The target was a bacterial phosphohydrolase, or possibly one domain of it.

Target sequence: MSEVPLTSTVTCPNCGKKTEETMPEDSCQYFWECPHCGEVLKAKQEDCCVFCSYGDTACPPVQQDQHCC

Starting antibody Fv, with heavy (HC) and light (LC) chains each numbered sequentially: VH: EVQLVESGPALVKPTQTLTLTCSFSGFSLDDKYYLMSWIRQPPGKALEWLALIVGFRTSPYITYSSSLKTRLTISKDTSKSQVVLTMTNMDPVDTATYYCARVSDSRGSGDFYVDLWGRGTLVTVSS VL: QPVLTQPPSASGTPGQRVTISCSGSSSSFGRKHISWYQQVPGTAPKLLIYGNSKRPSGVPDRFSGSKSATSASLAISGLQSEDEADYYCAAFDFGDDVTQVFGGGTKLTVL

Predicted structure:
């Protein structure tokens, strides 16, 4: 099914601002740069995807019970 | 066309500071699918990773080889399409060919690999 | 400290198949993506394999990669004299910091 959400709202831990992002449909993104303050985030140790770590919606592969790493 | 060109001195005396510049064209470090790395190779020996920069706006993510961390500084200037490596307190054992390299993240998959190498620049450290 | 171990040398005759191994010292090796680089003496390395088994455009299909939980292999079939080179496996490590690791290299001689 191609009905998984493809957007995630990321809350930057440095500046607190929220950004809606369009996620890659078939891959897990590891780095994210805040468009407001320029802080570069990487996935937390327990995650392989920055959206799983800091977003309100997991990466599409993780939503479909796949592994990123 | 995509290119990486290393520049810097061919000869450095012991204790001096080495500064190497990687000039690149055909891509941007603001592109979240590319990172830059420095790698060196002493004559006849294995490749050794030195530093990585995720080349974003004002707060790049930077990591260094743990054994060389206190001697290395990497920076970027996206307006000049350059990445700069500085290595302090050079010693004859640091004689090597120094490569800059573009690291690709397979469109955000976490599958990182070097997809483009510069030609390398030989740096000799000698009295 | 992740370490990638390769045999220091390998050899084969033209037309044969040769394999070069790459093994990891850490329990996380099974999750790593391995890439392979060819370095002809006097030149910069070039990419042969990424993502364990993916071949970039322009690399002949006689080069192939595979991976298990404990090791990775580069296979070269139909060995040719121009395949005489050094071969490196490499990976990225995603611990506290993202770092890059190279194997020690394998010198391939074509007899």
């Amino acid at each position: 099914m191609s009905e998984v959400p493809l957007t995630s709202t990321v809350t930057c831990p440095n500046c607190g601002k929220k950004t809606e992002e369009t996620m890659p449909e078939d891959s897990c993104q590891y780095f994210w740069e805040c468009p407001h303050c320029g802080e570069v985030l990487k996935a937390k140790q327990e995650d392989c995807c920055v959206f799983c770590s800091y977003g309100d919606t997991a990466c599409p592969p993780v939503q479909q019970d796949q592994h990123c790493c | 066309e995509v290119q990486l060109v290393e520049s810097g001195p061919a000869l450095v005396k012991p204790t001096q500071t080495l500064t190497l510049t990687c000039s690149f064209s055909g891509f941007s470090l603001d592109d979240k699918y590319y990172l830059m790395s420095w790698i060196r190779q002493p004559p006849g020996k294995a490749l050794e990773w030195l530093a990585l920069i995720v080349g974003f706006r004002t707060s790049p993510y930077i990591t260094y080889s743990s054994s060389l961390k206190t001697r290395l500084t990497i920076s970027k200037d996206t307006s000049k399409s350059q990445v700069v490596l500085t290595m302090t307190n050079m010693d004859p054992v640091d004689t090597a060919t120094y490569y800059c390299a573009r690291v690709s993240d397979s469109r955000g998959s976490g599958d990182f690999y070097v997809d483009l190498w510069g030609r390398g620049t030989l740096v000799t450290v000698s009295s | 400290q992740p370490v990638l171990t390769q045999p220091p040398s390998a050899s084969g005759t033209p037309g044969q198949r040769v394999t070069i191994s790459c093994s990891g010292s850490s329990s996380s090796f099974g999750r790593k993506h391995i890439s392979w680089y060819q370095q002809v003496p006097g030149t910069a390395p070039k990419l042969l394999i990424y993502g364990n088994s993916k071949r970039p455009s322009g690399v002949p299909d006689r080069f192939s990669g595979s991976k298990s939980a404990t090791s990775a292999s580069l296979a070269i079939s139909g060995l040719q004299s121009e395949d005489e080179a050094d071969y490196y496996c490499a990976a990225f490590d995603f611990g506290d910091d993202v770092t890059q690791v190279f194997g020690g290299g394998t010198k391939l001689t074509v007899l």

All structures and binding outcomes described here were computed, and none was measured.

The first step combined HC G108L/G110P with LC G95D. HC G108 had formed main-chain hydrogen bonds with target C28 and Q29, while HC G110 and LC G95 had only grazed target C28 and K42, respectively. Predicted binding was improved, and the variant became the incumbent, the design on which further replacements were made. HC L108 made a backbone hydrogen bond to target S27, HC P110 rested against target C68, and LC D95 made a backbone hydrogen bond to target Q45. Replacing glycines may have stiffened the loops while adding contact surface, although no single replacement could be credited.

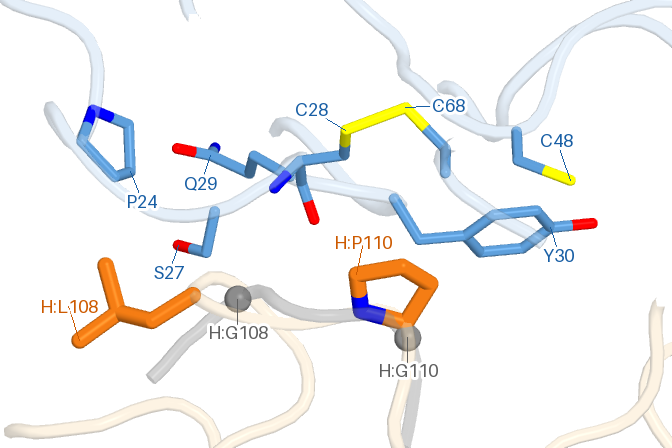
HC G108L/G110P near target S27, C28, Q29 and C68, with old side chains in gray, new ones in orange and target residues in blue. These views use one predicted model apiece and draw its polar contacts as dashes; the text follows the consensus of the predictions, so the two can differ.

Step two made HC T58R, at a threonine that formed a backbone hydrogen bond to target E33 and lay against target G38. Predicted binding was essentially unchanged, and the incumbent stayed. Arginine kept these contacts and added hydrogen bonds to the backbone of target P35 and H36, a gain perhaps offset by the cost of ordering a long side chain.

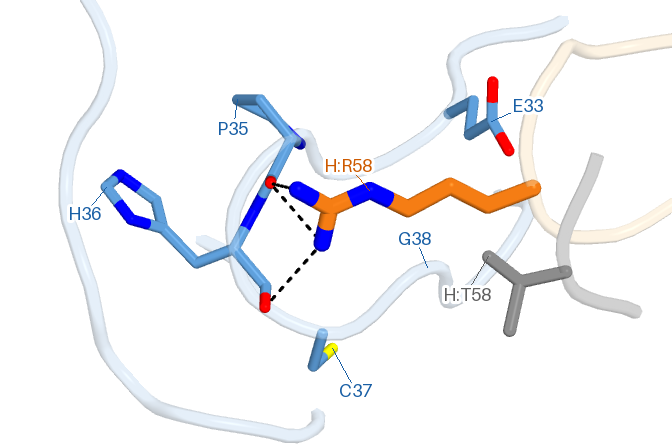
HC T58R beside target E33, P35, H36 and G38.

Next came HC Y33R/Y61Q. HC Y33 had brushed target E33, and HC Y61 had packed against target F31 and K42. The variant scored far below the incumbent and was discarded. It could not be placed reliably on the target, so its contacts were unknown. Losing an aromatic ring beside target F31 was a plausible cause, but either replacement could have contributed.

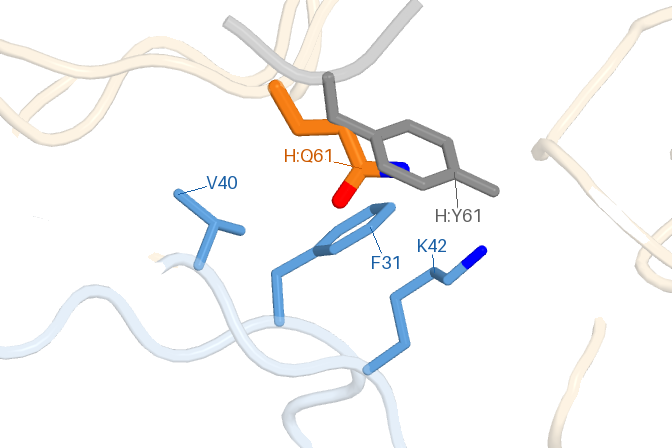
HC Y61Q with target F31, V40 and K42.

Step four paired HC R107K with LC D95N. The arginine had leaned on target Q29, and the aspartate had made a backbone hydrogen bond to target Q45. The pair scored about level with the incumbent and was not retained. In a shifted pose, HC K107 formed a salt bridge with target D26 and a main-chain hydrogen bond with target C28, whereas LC N95 scarcely reached target Q45. Gains and losses may have cancelled.

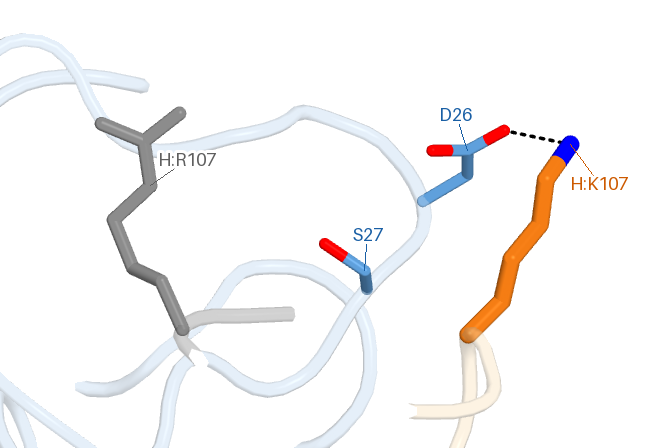
HC R107K near target D26 and S27, with the old binder laid onto the new pose.

In step five, HC R57H accompanied LC D97W. HC R57 had made a backbone hydrogen bond to target E33, and LC D97 had lain at the fringe of target K42. Predicted binding was sharply reduced, leaving the incumbent in place. No dependable pose emerged to explain the result, although a bulky tryptophan may have been a poor substitute for an acidic residue near the target lysine.

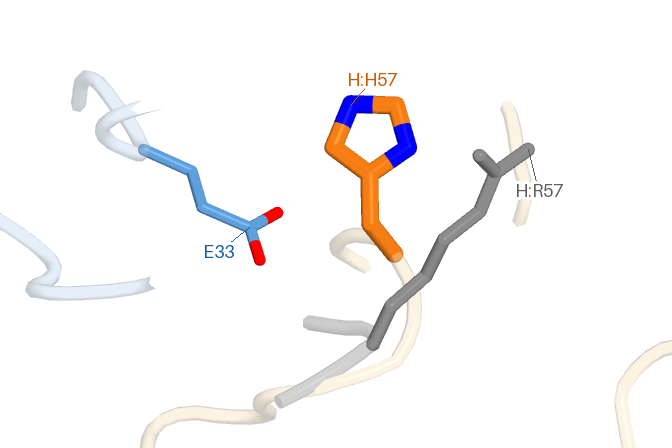
HC R57H next to target E33.

Step six tested HC R107S, removing the arginine that lay against target Q29. The modelled interaction was about as strong as before, and the incumbent was kept. Serine contacted target S27 as the pose shifted and contacts around target F31 and E33 were redistributed. Since lysine had also been tolerated, the arginine side chain seemed dispensable in this background.

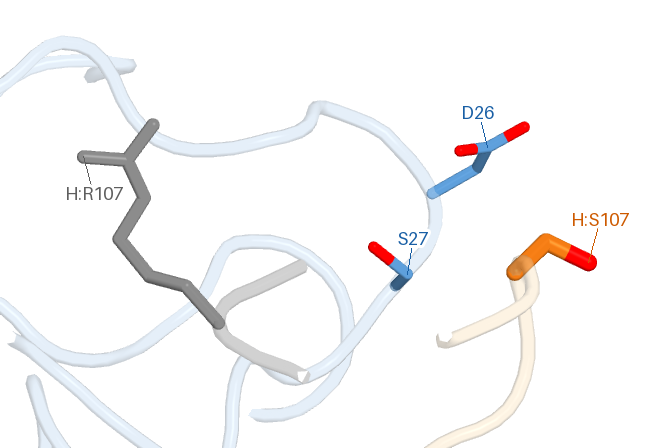
HC R107S near target D26 and S27, with the old binder superimposed on the new pose.

LC D95Y followed, at the position whose backbone was hydrogen-bonded to target Q45. It left predicted binding about the same and was not carried forward. Tyrosine preserved the bond and also packed against that glutamine. A main-chain bond requires no particular side chain, which may explain the tolerance.

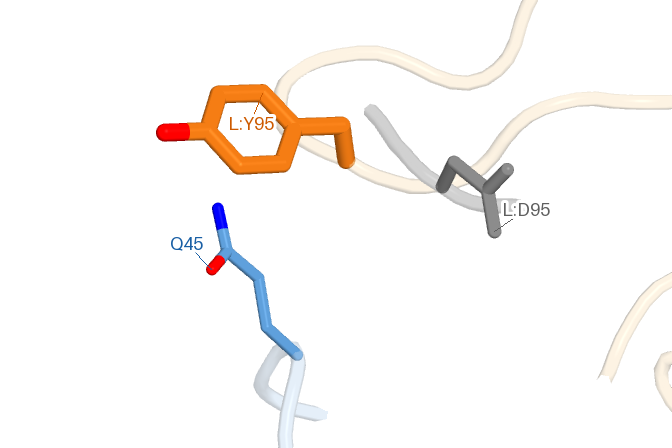
LC D95Y beside target Q45.

Step eight joined HC S106G to LC R31K, whose original residues had rested on target F31 and C69, respectively. The variant scored roughly even with the incumbent, which remained. HC G106 had no stable target contact and LC K31 only skimmed target C69, but HC S109 gained a hydrogen bond to the backbone of target C28. The lost packing was probably either minor or compensated.

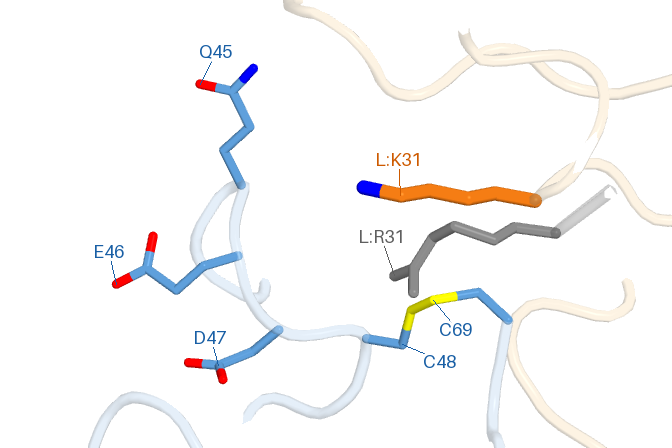
LC R31K with target Q45, E46, D47, C48 and C69.

Step nine, HC D105K, reversed the charge of a CDR-H3 residue that had no persistent contact with the target. The replacement was predicted to boost binding and entered the incumbent. As the pose shifted, the lysine packed against target Y30 and hydrogen-bonded to the backbone of target C28, while HC S59 engaged target E33 and G38. Lysine probably suited this site because its methylene groups could lie along a ring while its amine reached a carbonyl, which a short carboxylate could not do.

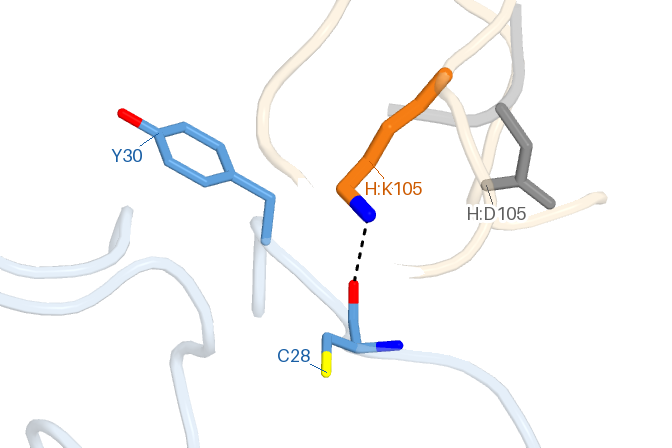
HC D105K near target C28 and Y30, with the old binder laid onto the new pose.

In step ten, HC Y61F removed the hydroxyl from a ring that sat against target F31 and V40. The modelled interaction became much weaker, and tyrosine was retained. Phenylalanine kept the same packing, but LC D96 lost its backbone hydrogen bond to target K42. The hydroxyl may have supported the polar arrangement there, though the contacts did not fully explain so large an effect.

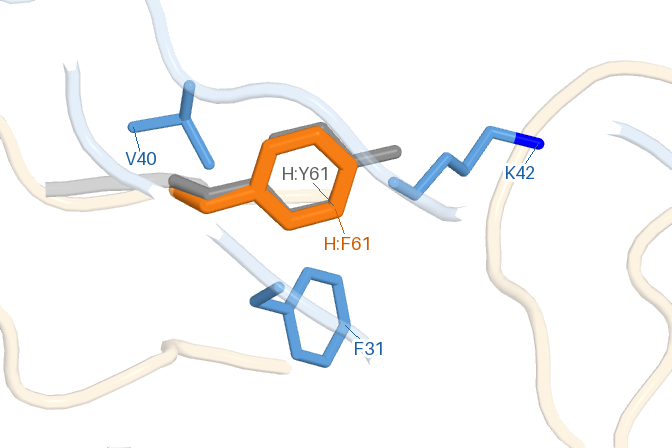
HC Y61F beside target F31, V40 and K42.

Step eleven introduced HC T58R/P60S. In this incumbent, the threonine made only glancing contact with target E33, as did the proline with target V40. The variant was predicted to bind more tightly and became the incumbent. HC R58 made a backbone hydrogen bond to target E33, lay along target E33 and P35 to C37, and hydrogen-bonded to the backbone of target P35 and H36. HC S60 had no lasting contact, but HC S59 gained a hydrogen bond to target E33. Because HC T58R alone had earlier been neutral, the benefit may have depended on the altered pose or on removing the proline.

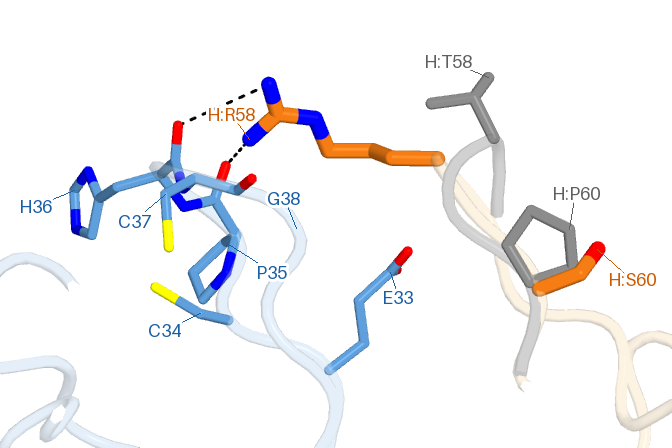
HC T58R/P60S along the target segment from E33 to G38.

Step twelve combined HC S109G with LC F94V. The serine had shared a main-chain hydrogen bond with target C68, and the phenylalanine had packed against target Y30. Predicted binding was effectively unchanged, so neither replacement was kept. Glycine preserved the bond, while LC V94 exchanged the packing for a backbone hydrogen bond to target K42, and LC D95 lost its backbone bond to target Q45. The aromatic ring thus appeared nonessential.

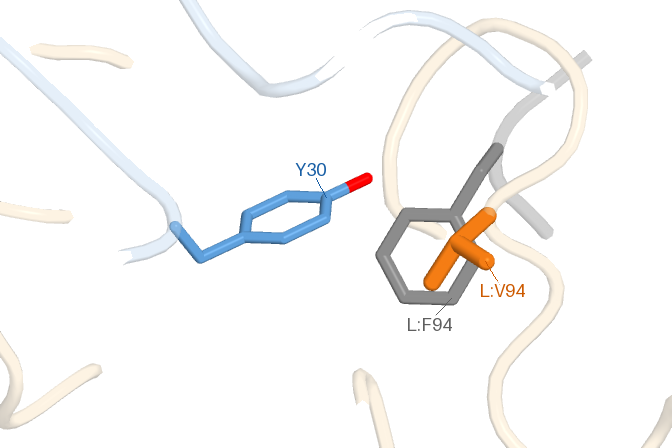
LC F94V near target Y30.

Step thirteen made HC M36F, at a CDR-H1 position lacking any stable contact with the target. It scored above the incumbent and was adopted. The phenylalanine likewise stayed off the target, but HC K32 gained a hydrogen bond to the backbone of target T22, and HC Y33 bonded to the backbone of target Y30 and packed against target F31. HC R57 lost its bond to target E33. The effect was presumably indirect, with altered internal packing repositioning the loop.

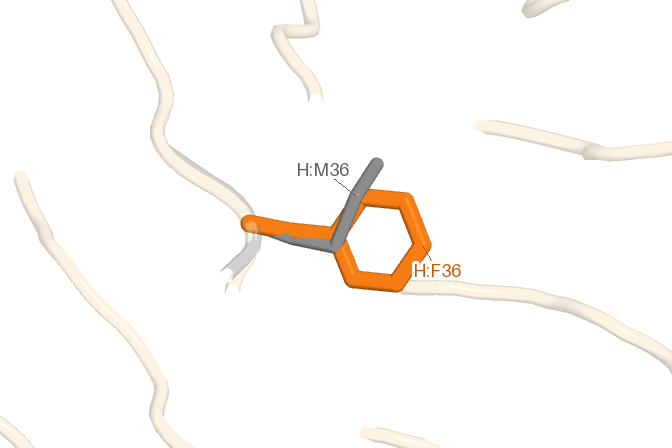
HC M36F, with no target residue close enough to be drawn.

HC Y61G then removed the side chain lying against target F31 and V40. It was predicted to diminish binding greatly and was set aside. No trustworthy pose was obtained. Together with the glutamine and phenylalanine variants, this suggested that the site needed both the ring and the hydroxyl of tyrosine.

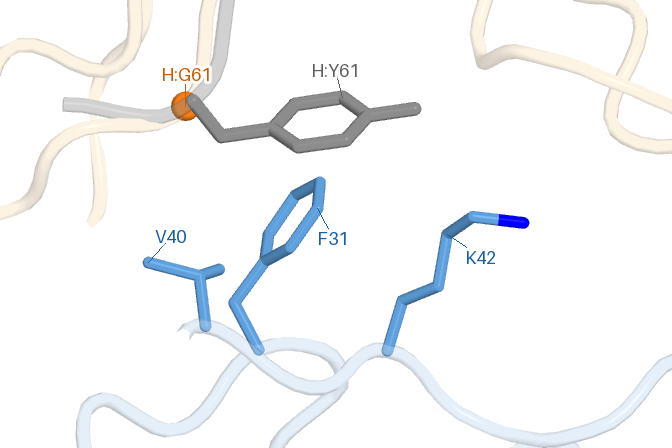
HC Y61G with target F31, V40 and K42, the variant laid onto the earlier design's pose.

Step fifteen paired HC V54S with LC F94I, at residues that had packed against target F31 and Y30, respectively. The variant was predicted to bind more weakly, and the incumbent stood. HC S54 lost steady contact, whereas LC I94 still touched target Y30 and added a backbone hydrogen bond to target K42. The hydrogen bonds from HC K32 and Y33 also disappeared, as did the packing of HC L108 against target C68. Since valine had been tolerated at LC position 94, the polar serine was the likelier cause, though it was not tested alone.

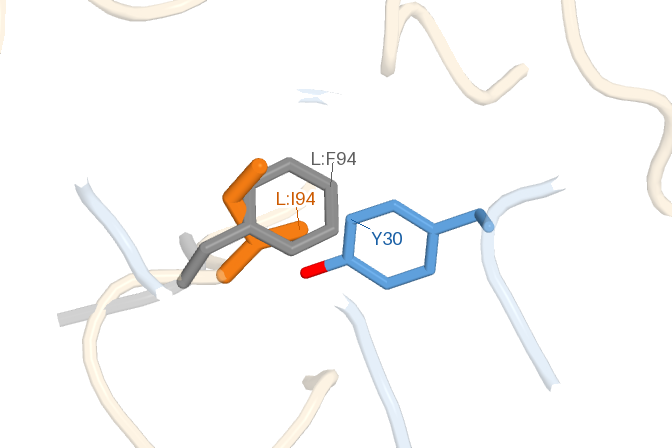
LC F94I beside target Y30.

The best design overall was therefore that of step thirteen, carrying HC M36F/T58R/P60S/D105K/G108L/G110P and LC G95D. It scored far above the starting Fv, and its interface was predicted with confidence.

Final sequence: VH: EVQLVESGPALVKPTQTLTLTCSFSGFSLDDKYYLFSWIRQPPGKALEWLALIVGFRRSSYITYSSSLKTRLTISKDTSKSQVVLTMTNMDPVDTATYYCARVSKSRLSPDFYVDLWGRGTLVTVSS VL: QPVLTQPPSASGTPGQRVTISCSGSSSSFGRKHISWYQQVPGTAPKLLIYGNSKRPSGVPDRFSGSKSATSASLAISGLQSEDEADYYCAAFDFDDDVTQVFGGGTKLTVL

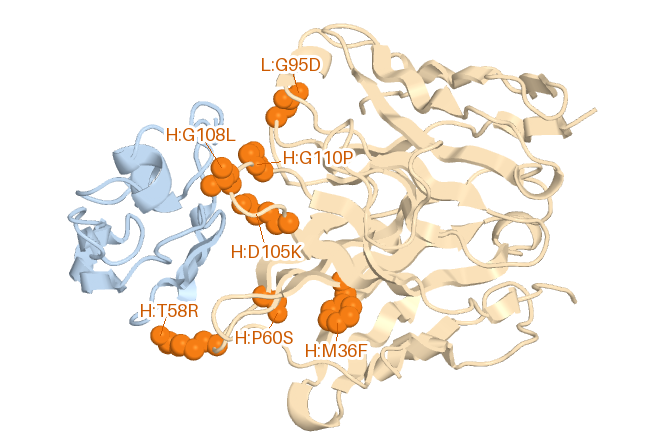
The whole final complex, with the target in pale blue, the binder in pale orange and side chains that differ from the start as orange spheres.

Taken together, the predictions favored a binder that surrounded target Y30 and F31 with aromatic and aliphatic side chains: HC Y33, V54, F56, Y61 and F112, assisted by LC F94 and V98. They also favored long basic residues able to reach the target backbone, namely HC K105 at target C28 and, in company with HC S60, HC R58 at target P35 and H36. Nonpolar HC L108 and P110, introduced together, extended the packing to target C48, P61 and C68, and phenylalanine at HC position 36 appeared to help indirectly. HC position 107 and LC positions 94 and 95 tolerated variation. The predictions argued most clearly against replacing HC Y61, even with phenylalanine, and, on the less certain evidence of paired replacements, against a polar residue at HC position 54 or HC R57H combined with LC D97W.